The target is a Mor transcription activator domain-containing protein from Gammaproteobacteria.

Target sequence: MEEKLQSLADKIARNKPLNVDEAASVAAILQILAQGFDPRPYFTPERDHAFPRVAADIVLYARIERARTHSTQAKALEITANQAGISITTAKRVYERVRNTYFQEK

Starting binder, an 86-residue minibinder: SKVDEAFEKLLIEVEEVLKKAKPLLKELKEKGETEKAYILQQGITILQSLIAQFEKTKDEKEKASILMDVNDLKNFIKKFIRFNSN

The two are predicted to dock like this:
Amino acid sequence: MEEKLQSLADKIARNKPLNVDEAASVAAILQILAQGFDPRPYFTPERDHAFPRVAADIVLYARIERARTHSTQAKALEITANQAGISITTAKRVYERVRNTYFQEK
Amino acid sequence: SKVDEAFEKLLIEVEEVLKKAKPLLKELKEKGETEKAYILQQGITILQSLIAQFEKTKDEKEKASILMDVNDLKNFIKKFIRFNSN
Repeated sequence: MEEKLQSLADKIARNKPLNVDEAASVAAILQILAQGFDPRPYFTPERDHAFPRVAADIVLYARIERARTHSTQAKALEITANQAGISITTAKRVYERVRNTYFQEK
Repeated sequence: SKVDEAFEKLLIEVEEVLKKAKPLLKELKEKGETEKAYILQQGITILQSLIAQFEKTKDEKEKASILMDVNDLKNFIKKFIRFNSN
């Protein structure tokens, strides 16, 4: 994490443009800090760039849930994946991950 | 307009949901449930960003799309509170 942060800081100090992934990482770090969290656990080697994906995953999950109010899960995944420009397989992975991680029944 | 009327009614519901979400956020942080606290905070942040986008947008089709996303995020947070409050 420190090496990655130093690289980003060097780019900004030298007025070099950040690519999409780099910009998302900086924005995520600033958001985490602004919210009062330590960003270090969220940028482990296993979860590189996880925070930009988390925000997109929340929106995708919420849209799928809306579609499910008037369709099957399979159809909701299809509709939402098409709207988002992603594969149905990707939409299913995101939906199940969010559900299994944060909405486990007791 | 009908979209604007729906938005005003939705904001009432959003305020009620956020009143419950903020104490839960504090509780999760105090308990060391950092991953859950982060997700709840992200949901709140996205919801607030969508509301700001609605208010600055003039196009009625775009406003209607944003309105649906506001409602979606409100329901996400409401569900999160239900599953993570007790």

Every structure and effect here comes from comparing predicted complexes, and none has been measured.

## Round 1: Y38T, D72V

The starting binder is our first reference. Its Tyr38, on helix 2, rests against the target's Tyr42, Phe51 and Val54, while its Asp72, on helix 3, touches target Ala62 and forms a salt bridge with Arg66. How does the Y38T/D72V variant compare in predicted affinity?

It falls far short of the reference and has no reliable pose. Losing a ring and a charge pair together may be responsible.

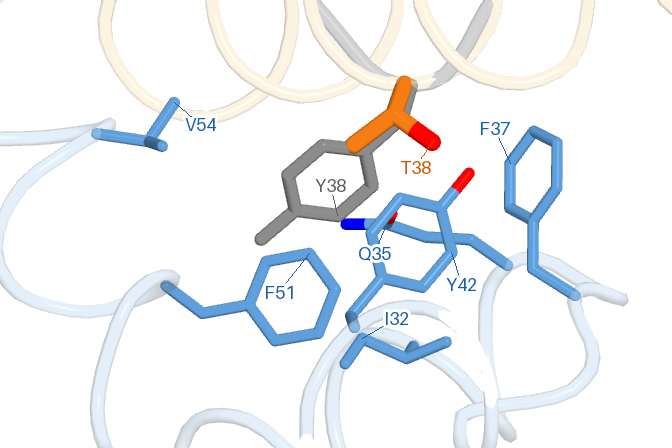
Y38T (old side chain gray, new orange) overlaid on the earlier pose near target Tyr42, Phe51 and Val54 (blue). The close-ups each come from a single predicted structure, whose polar contacts are dashed; the text goes by what most predictions agree on, which may be fewer bonds.

## Round 2: Y38T, Q42A, F83I

Besides Tyr38, this round changes binder Gln42, which grazes target Ala55 and Ile58, and Phe83, which lies on target Phe103 and Gln104. Does predicted binding survive intact?

No, it weakens, and the pose becomes uncertain. All three side chains shrink, which probably reduces the buried surface.

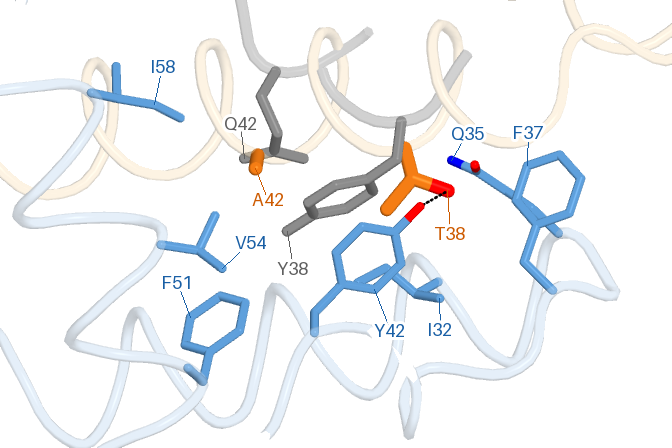
Y38T and Q42A near target Tyr42, Phe51, Val54 and Ile58.

## Round 3: K29Q, Y38D, F83I

Binder Lys29, on helix 1, has no lasting target contact, whereas Tyr38 and Phe83 both meet aromatic rings. Before these substitutions go on an order sheet, should we expect them to hurt?

Yes, predicted binding suffers, with no dependable pose. Aspartate is plausibly a poor neighbor for the target's nonpolar Phe51 and Val54, though it is not tested alone.

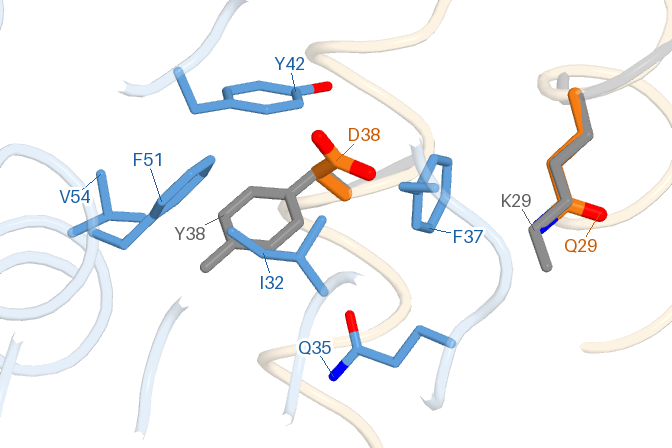
Y38D and K29Q overlaid on the earlier pose near target Tyr42, Phe51 and Val54.

## Round 4: I39T, F80M, F83L

Binder Ile39 touches target Tyr102, binder Phe80 touches Tyr102 and Phe103, and binder Phe83 covers Phe103 and Gln104. True or false: this variant is predicted to bind more weakly.

True, and by a wide margin. No clear pose emerges, perhaps because the target's two neighboring rings lose so much nonpolar cover at once.

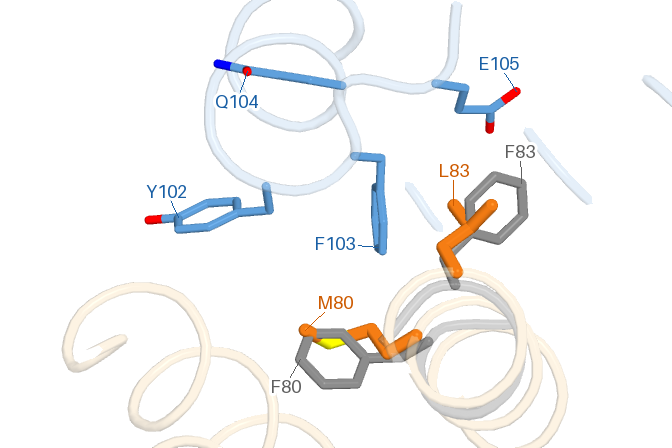
F83L and F80M near target Tyr102, Phe103, Gln104 and Glu105.

## Round 5: D72L, F76G, K79M

Along binder helix 3, Asp72 pairs with target Arg66, and Phe76 sits against target Ile58, Tyr61 and Phe103. Binder Lys79 hydrogen-bonds to Tyr61, pairs with Glu65 and leans on Phe103. Does the variant gain or lose modelled affinity?

It loses heavily and cannot be placed with confidence. Two salt bridges become impossible, and glycine probably leaves a cavity and loosens the helix.

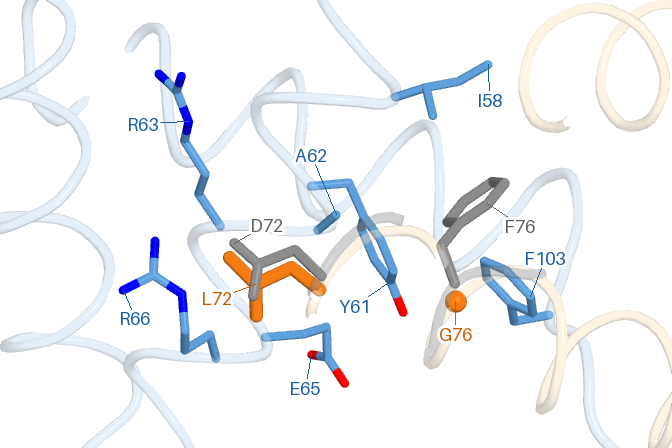
D72L and F76G overlaid on the earlier pose near target Ile58, Tyr61, Arg66 and Phe103.

## Round 6: I39W, K79L, F83M

Binder Ile39 meets target Tyr102, while binder Lys79 and Phe83 both touch Phe103, the lysine also reaching Tyr61 and Glu65. Where does this variant's predicted affinity stand against the reference?

It stands far below, without a trustworthy pose. Leucine cannot replace lysine's polar bonds, and tryptophan may be too bulky.

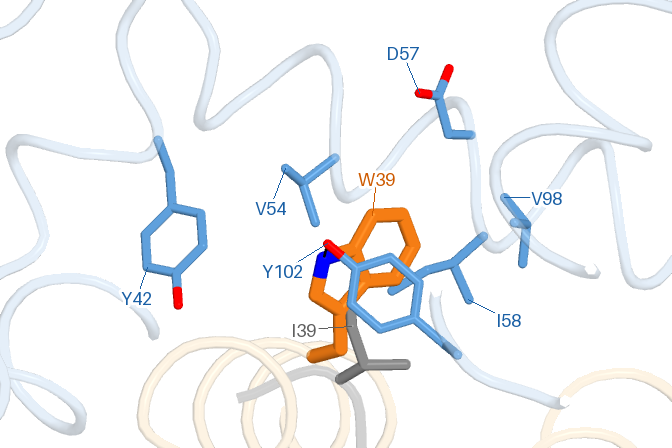
I39W near target Val54, Ile58, Val98 and Tyr102.

## Round 7: Q41H, S49V, D72V

Binder Gln41 and Ser49, both on helix 2, make no consistent target contact, while Asp72 pairs with target Arg66. Does modelled binding come through intact?

No, it weakens sharply and the pose is unresolved. Every variant that removes Asp72 has fared very badly, which suggests its charge matters.

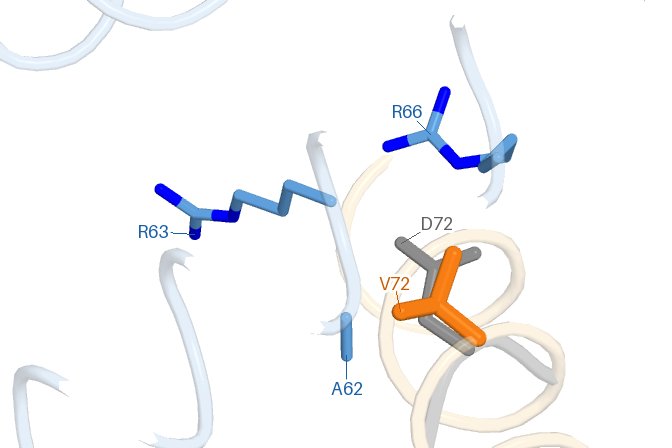
D72V overlaid on the earlier pose near target Ala62, Arg63 and Arg66.

## Round 8: E35K, Y38T, S49V

On binder helix 2, Glu35 forms a salt bridge with target Arg47, Tyr38 meets target Tyr42, Phe51 and Val54, and Ser49 has no steady partner. Would these substitutions hurt predicted binding?

No, they actually help, and all three enter the new reference. The pose shifts: binder Lys35 lies against target His49, Thr38 keeps Phe51 and Val54, and Val49 reaches Val20, Ala23 and Ala24. Binder Lys29 and Thr34 also pick up contacts.

Valine suits that small nonpolar patch, and a smaller residue at 38 may let the helix resettle. Y38T and S49V both appeared in losing variants, so a group's result is no verdict on each member.

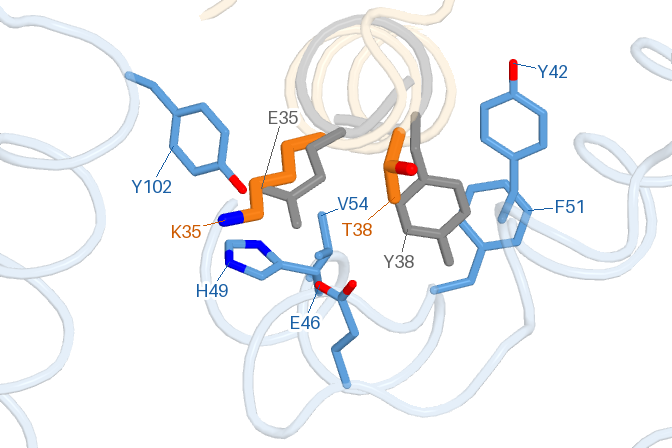
Y38T and E35K, with the old binder overlaid on the new pose, near target His49, Phe51 and Val54.

## Round 9: K35S, Q53V, K79M

Binder Lys35 rests on target His49, binder Gln53 brushes Val20, and binder Lys79 bonds to Tyr61 and Glu65. True or false: these substitutions lower predicted affinity.

True, it drops steeply, leaving no credible pose. Methionine keeps lysine's length but lacks its charged tip, a likely contributor.

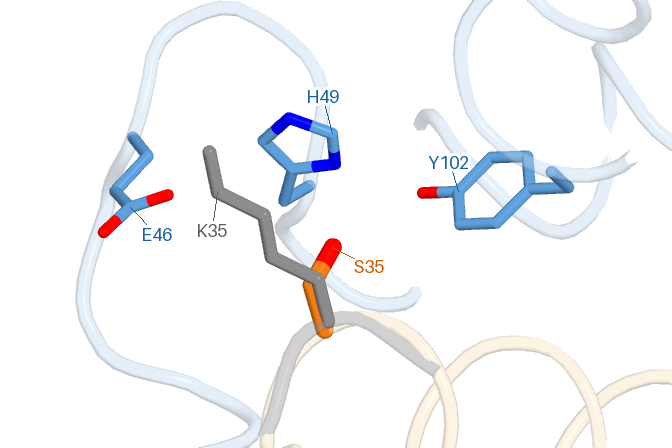
K35S overlaid on the earlier pose near target Glu46, His49 and Tyr102.

## Round 10: Q41I, T45V

Binder Gln41 now touches target Ala28, Ile32 and Phe51 and hydrogen-bonds to Gln31. Binder Thr45 sits on Ala24, Ala27 and Ala28 and bonds to Ala24's backbone. Is modelled affinity gained or lost?

It is lost. Binder Ile41 meets target Gln31, Ile32, Gln35 and Phe37 but misses Phe51, while Val45 keeps the alanines and adds Gln31. Both hydrogen bonds disappear, and the new packing apparently does not compensate.

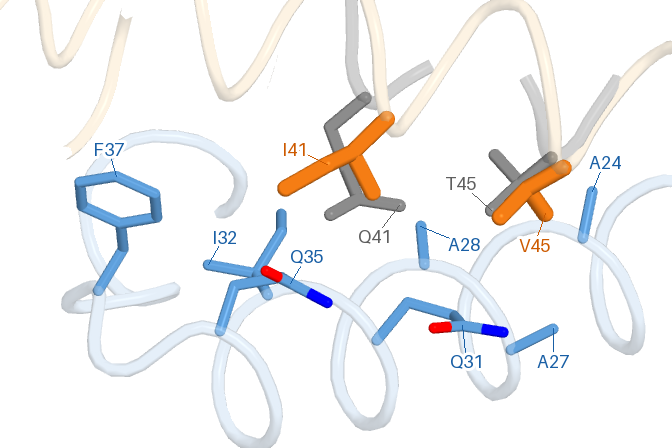
T45V and Q41I near target Ala24, Ala28, Gln31 and Ile32.

## Round 11: I46F, M68E, D69Q

Binder Ile46, on helix 2, nestles among target Ala24, Ala55, Ile58 and Val59. On helix 3, Met68 touches target Arg66, and Asp69 pairs with Arg63 and Arg66. How does the variant's predicted affinity compare?

It trails the reference badly, with no settled pose. Phenylalanine may crowd the space isoleucine fills, and glutamine gives up the salt bridges.

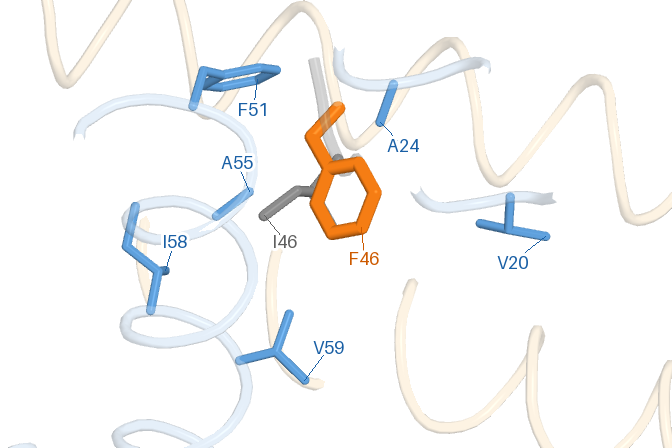
I46F near target Ala24, Ala55, Ile58 and Val59.

## Round 12: K35I, F76M, F80G

Binder Lys35 touches target His49, binder Phe76 meets Ile58, Tyr61 and Phe103, and binder Phe80 also contacts Phe103. Does predicted binding hold up?

No, it weakens greatly and the placement is doubtful. Removing both rings beside target Phe103, one with no side chain to replace it, probably leaves a gap.

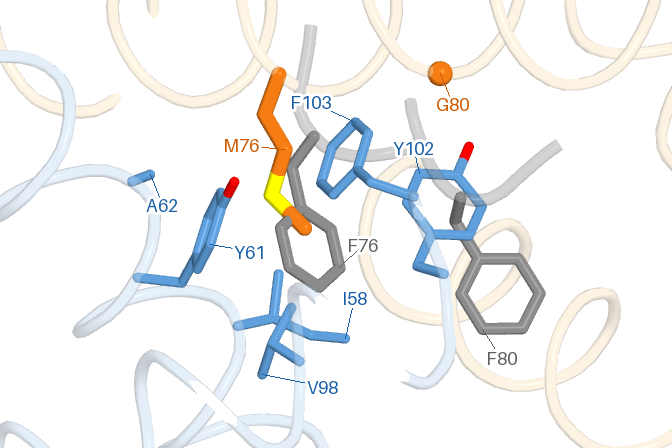
F76M and F80G near target Ile58, Tyr61, Tyr102 and Phe103.

## Round 13: I39F, L73H, F76I

Binder Ile39 now contacts target Val54, Ile58 and Tyr102. On helix 3, Leu73 only skims target Ile58 and Ala62, and Phe76 covers Ile58, Tyr61 and Phe103. Should we expect these substitutions to harm binding?

No, predicted binding improves, and this variant becomes the reference. Binder Phe39 keeps isoleucine's partners and adds target Val98 and Phe103. His73 settles against target Ile58, Val59 and Ala62, and Ile76 against Tyr61 and Ala62. Binder Asp69 loses its bridge to Arg63, and Ile46 its contact with Val59.

The substitutions may cooperate, with the ring at 39 taking over the Phe103 contact that position 76 gives up.

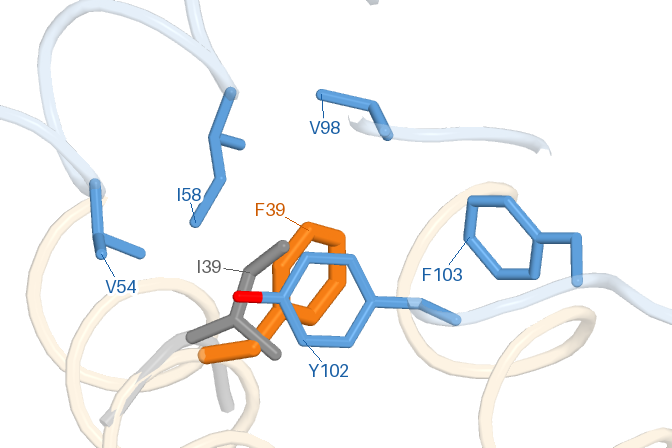
I39F near target Val54, Ile58, Val98, Tyr102 and Phe103.

## Round 14: H73N, K79L

Binder His73 lies against target Ile58, Val59 and Ala62, and binder Lys79 engages Tyr61, Glu65 and Phe103. True or false: this pair makes a weaker predicted binder.

True, it becomes weaker. Binder Asn73 hardly reaches its three neighbors, and Leu79 keeps only target Phe103. Some contacts return elsewhere, but they seem not to repay the lost packing and polar bonds.

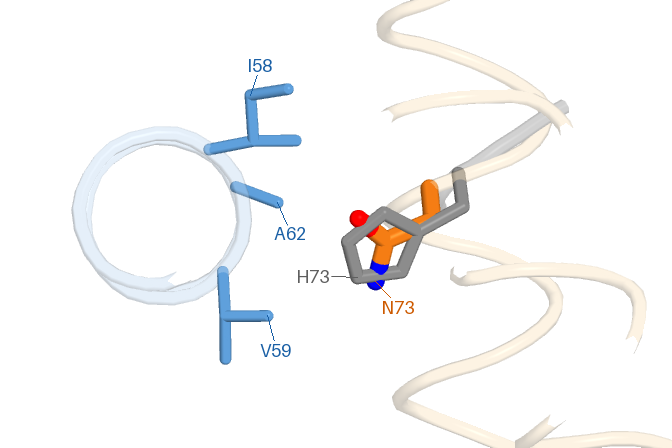
H73N near target Ile58, Val59 and Ala62.

## Round 15: K29R, F39K, V49I

Binder Lys29 bonds to target Gln35 and touches Phe37 and Tyr42. Binder Phe39 fills the site between target Val54, Ile58, Val98, Tyr102 and Phe103, and binder Val49 meets Val20 and Ala23. Does computed affinity rise or fall?

It falls a long way, and no convincing pose remains. The likeliest cause is lysine's charge in the nonpolar site at 39, since the other substitutions are conservative.

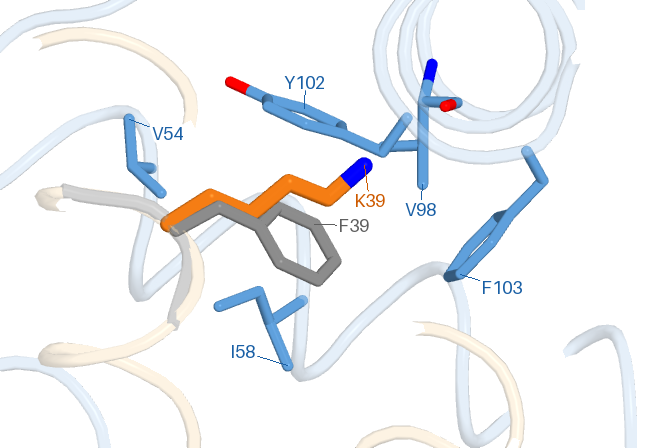
F39K overlaid on the earlier pose near target Val54, Ile58, Tyr102 and Phe103.

## Round 16: K35A, I76P, F83V

Binder Lys35 pairs with target Glu46 and touches His49. Binder Ile76 meets Tyr61 and Ala62, and binder Phe83 spans Phe103, Gln104 and Glu105. How does this variant measure up in predicted affinity?

It falls well short of the reference. Binder Ala35 loses both partners and merely brushes target Tyr102, while Val83 loses Gln104. Pro76 keeps its contacts, but proline may distort helix 3.

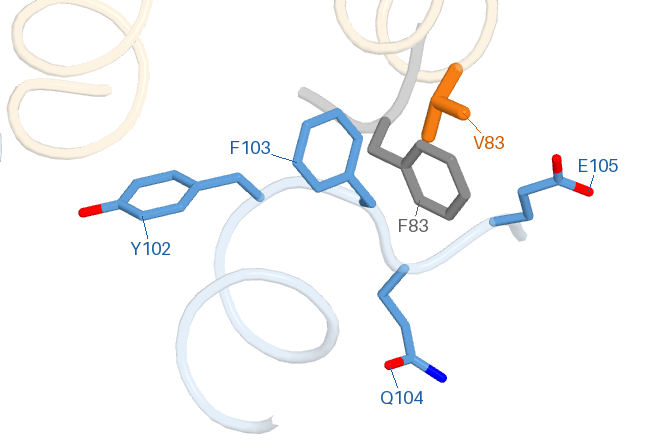
F83V near target Tyr102, Phe103, Gln104 and Glu105.

## Round 17: F39V, K79Y

Binder Phe39 reaches from target Val54 to Phe103, and binder Lys79 bonds to Tyr61 and Glu65. Is predicted binding preserved?

No, it is much weaker, with an uncertain pose. Valine probably underfills the site, and tyrosine cannot form lysine's salt bridge.

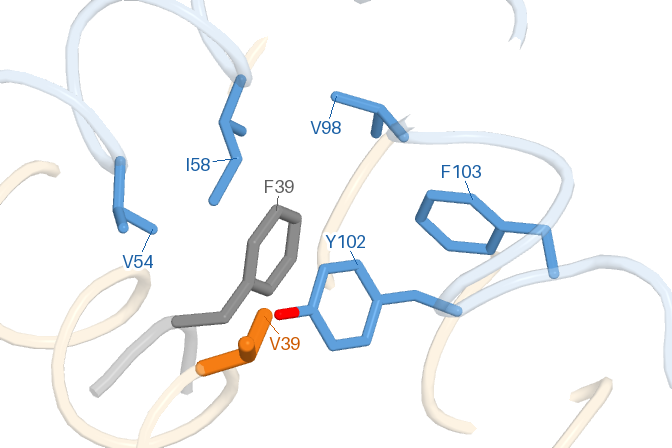
F39V near target Val54, Ile58, Val98, Tyr102 and Phe103.

## Round 18: Q41F, Q42A

Binder Gln41 touches target Ala28 and Ile32 and hydrogen-bonds to Gln31. Binder Gln42 bonds to target Ser25 and lies on Phe51, Val54 and Ala55. Would replacing both hurt predicted binding?

No, it helps, and both substitutions are kept. Binder Phe41 contacts target Ala28, Ile32, Tyr42 and Phe51, while Ala42 retains Phe51 and Ala55. Binder Thr38 gains target Tyr42 and Thr45 gains Phe51, although Lys29 loses its contacts.

The ring reaches two target aromatics that Ile41 missed in round 10, and alanine may make room for it. That packing appears to outweigh the lost hydrogen bonds.

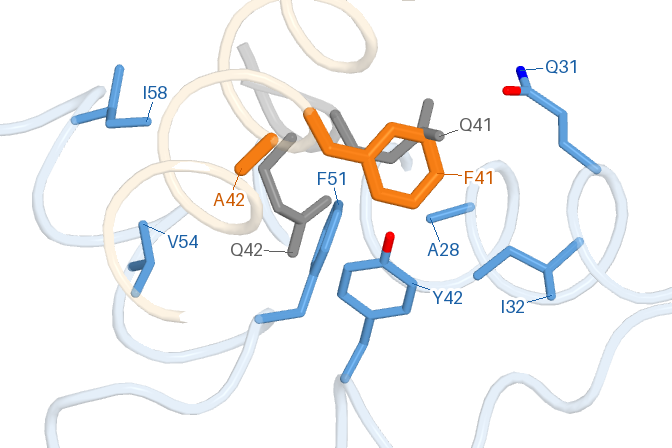
Q42A and Q41F near target Ala28, Ile32, Tyr42 and Phe51.

## What the predictions favor

The best design carries E35K, Y38T, I39F, Q41F, Q42A, S49V, L73H and F76I. It has a confidently modelled interface and is predicted to bind far better than the start.

Final sequence: SKVDEAFEKLLIEVEEVLKKAKPLLKELKEKGETKKATFLFAGITILQVLIAQFEKTKDEKEKASILMDVNDHKNIIKKFIRFNSN

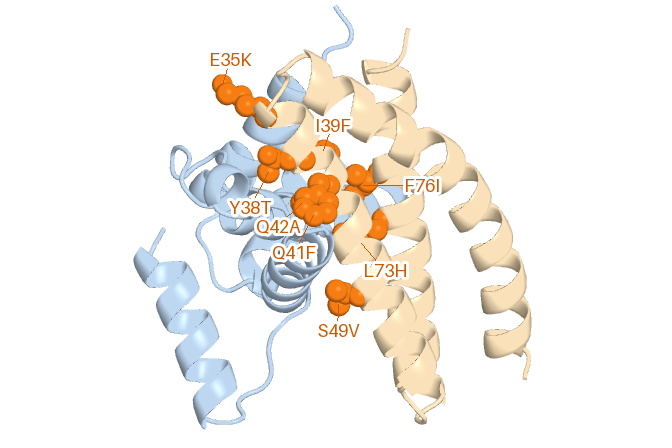
The final complex, with the target pale blue, the binder pale orange and changed side chains as orange spheres.

Substitutions always came in groups, so preferences at single positions are inferences.

On binder helix 2, the predictions favor nonpolar side chains sized to their sites. Phe39 fits between target Val54, Ile58 and the Tyr102/Phe103 pair, and Phe41 meets target Ile32, Tyr42 and Phe51. Smaller Thr38, Ala42 and Thr45 surround target Phe51, Ile46 covers Ala55 and Ile58, and Val49 covers Val20, Ala23 and Ala24. Binder Lys35 supplies a long side chain against target His49.

On helix 3, they favor a mix of charge and packing. Binder Asp69 and Asp72 face target Arg66, and Lys79 hydrogen-bonds to Tyr61. His73 and Ile76 flank target Ala62, the rings of Phe80 and Phe83 enclose Phe103, and Asn84 bonds to Tyr102's backbone.

The predictions disfavor variants that remove the charges at binder positions 69, 72 or 79, give up the rings at 80 or 83, put a charged, small or oversized residue at 39, enlarge 46, or bring glycine or proline into helix 3.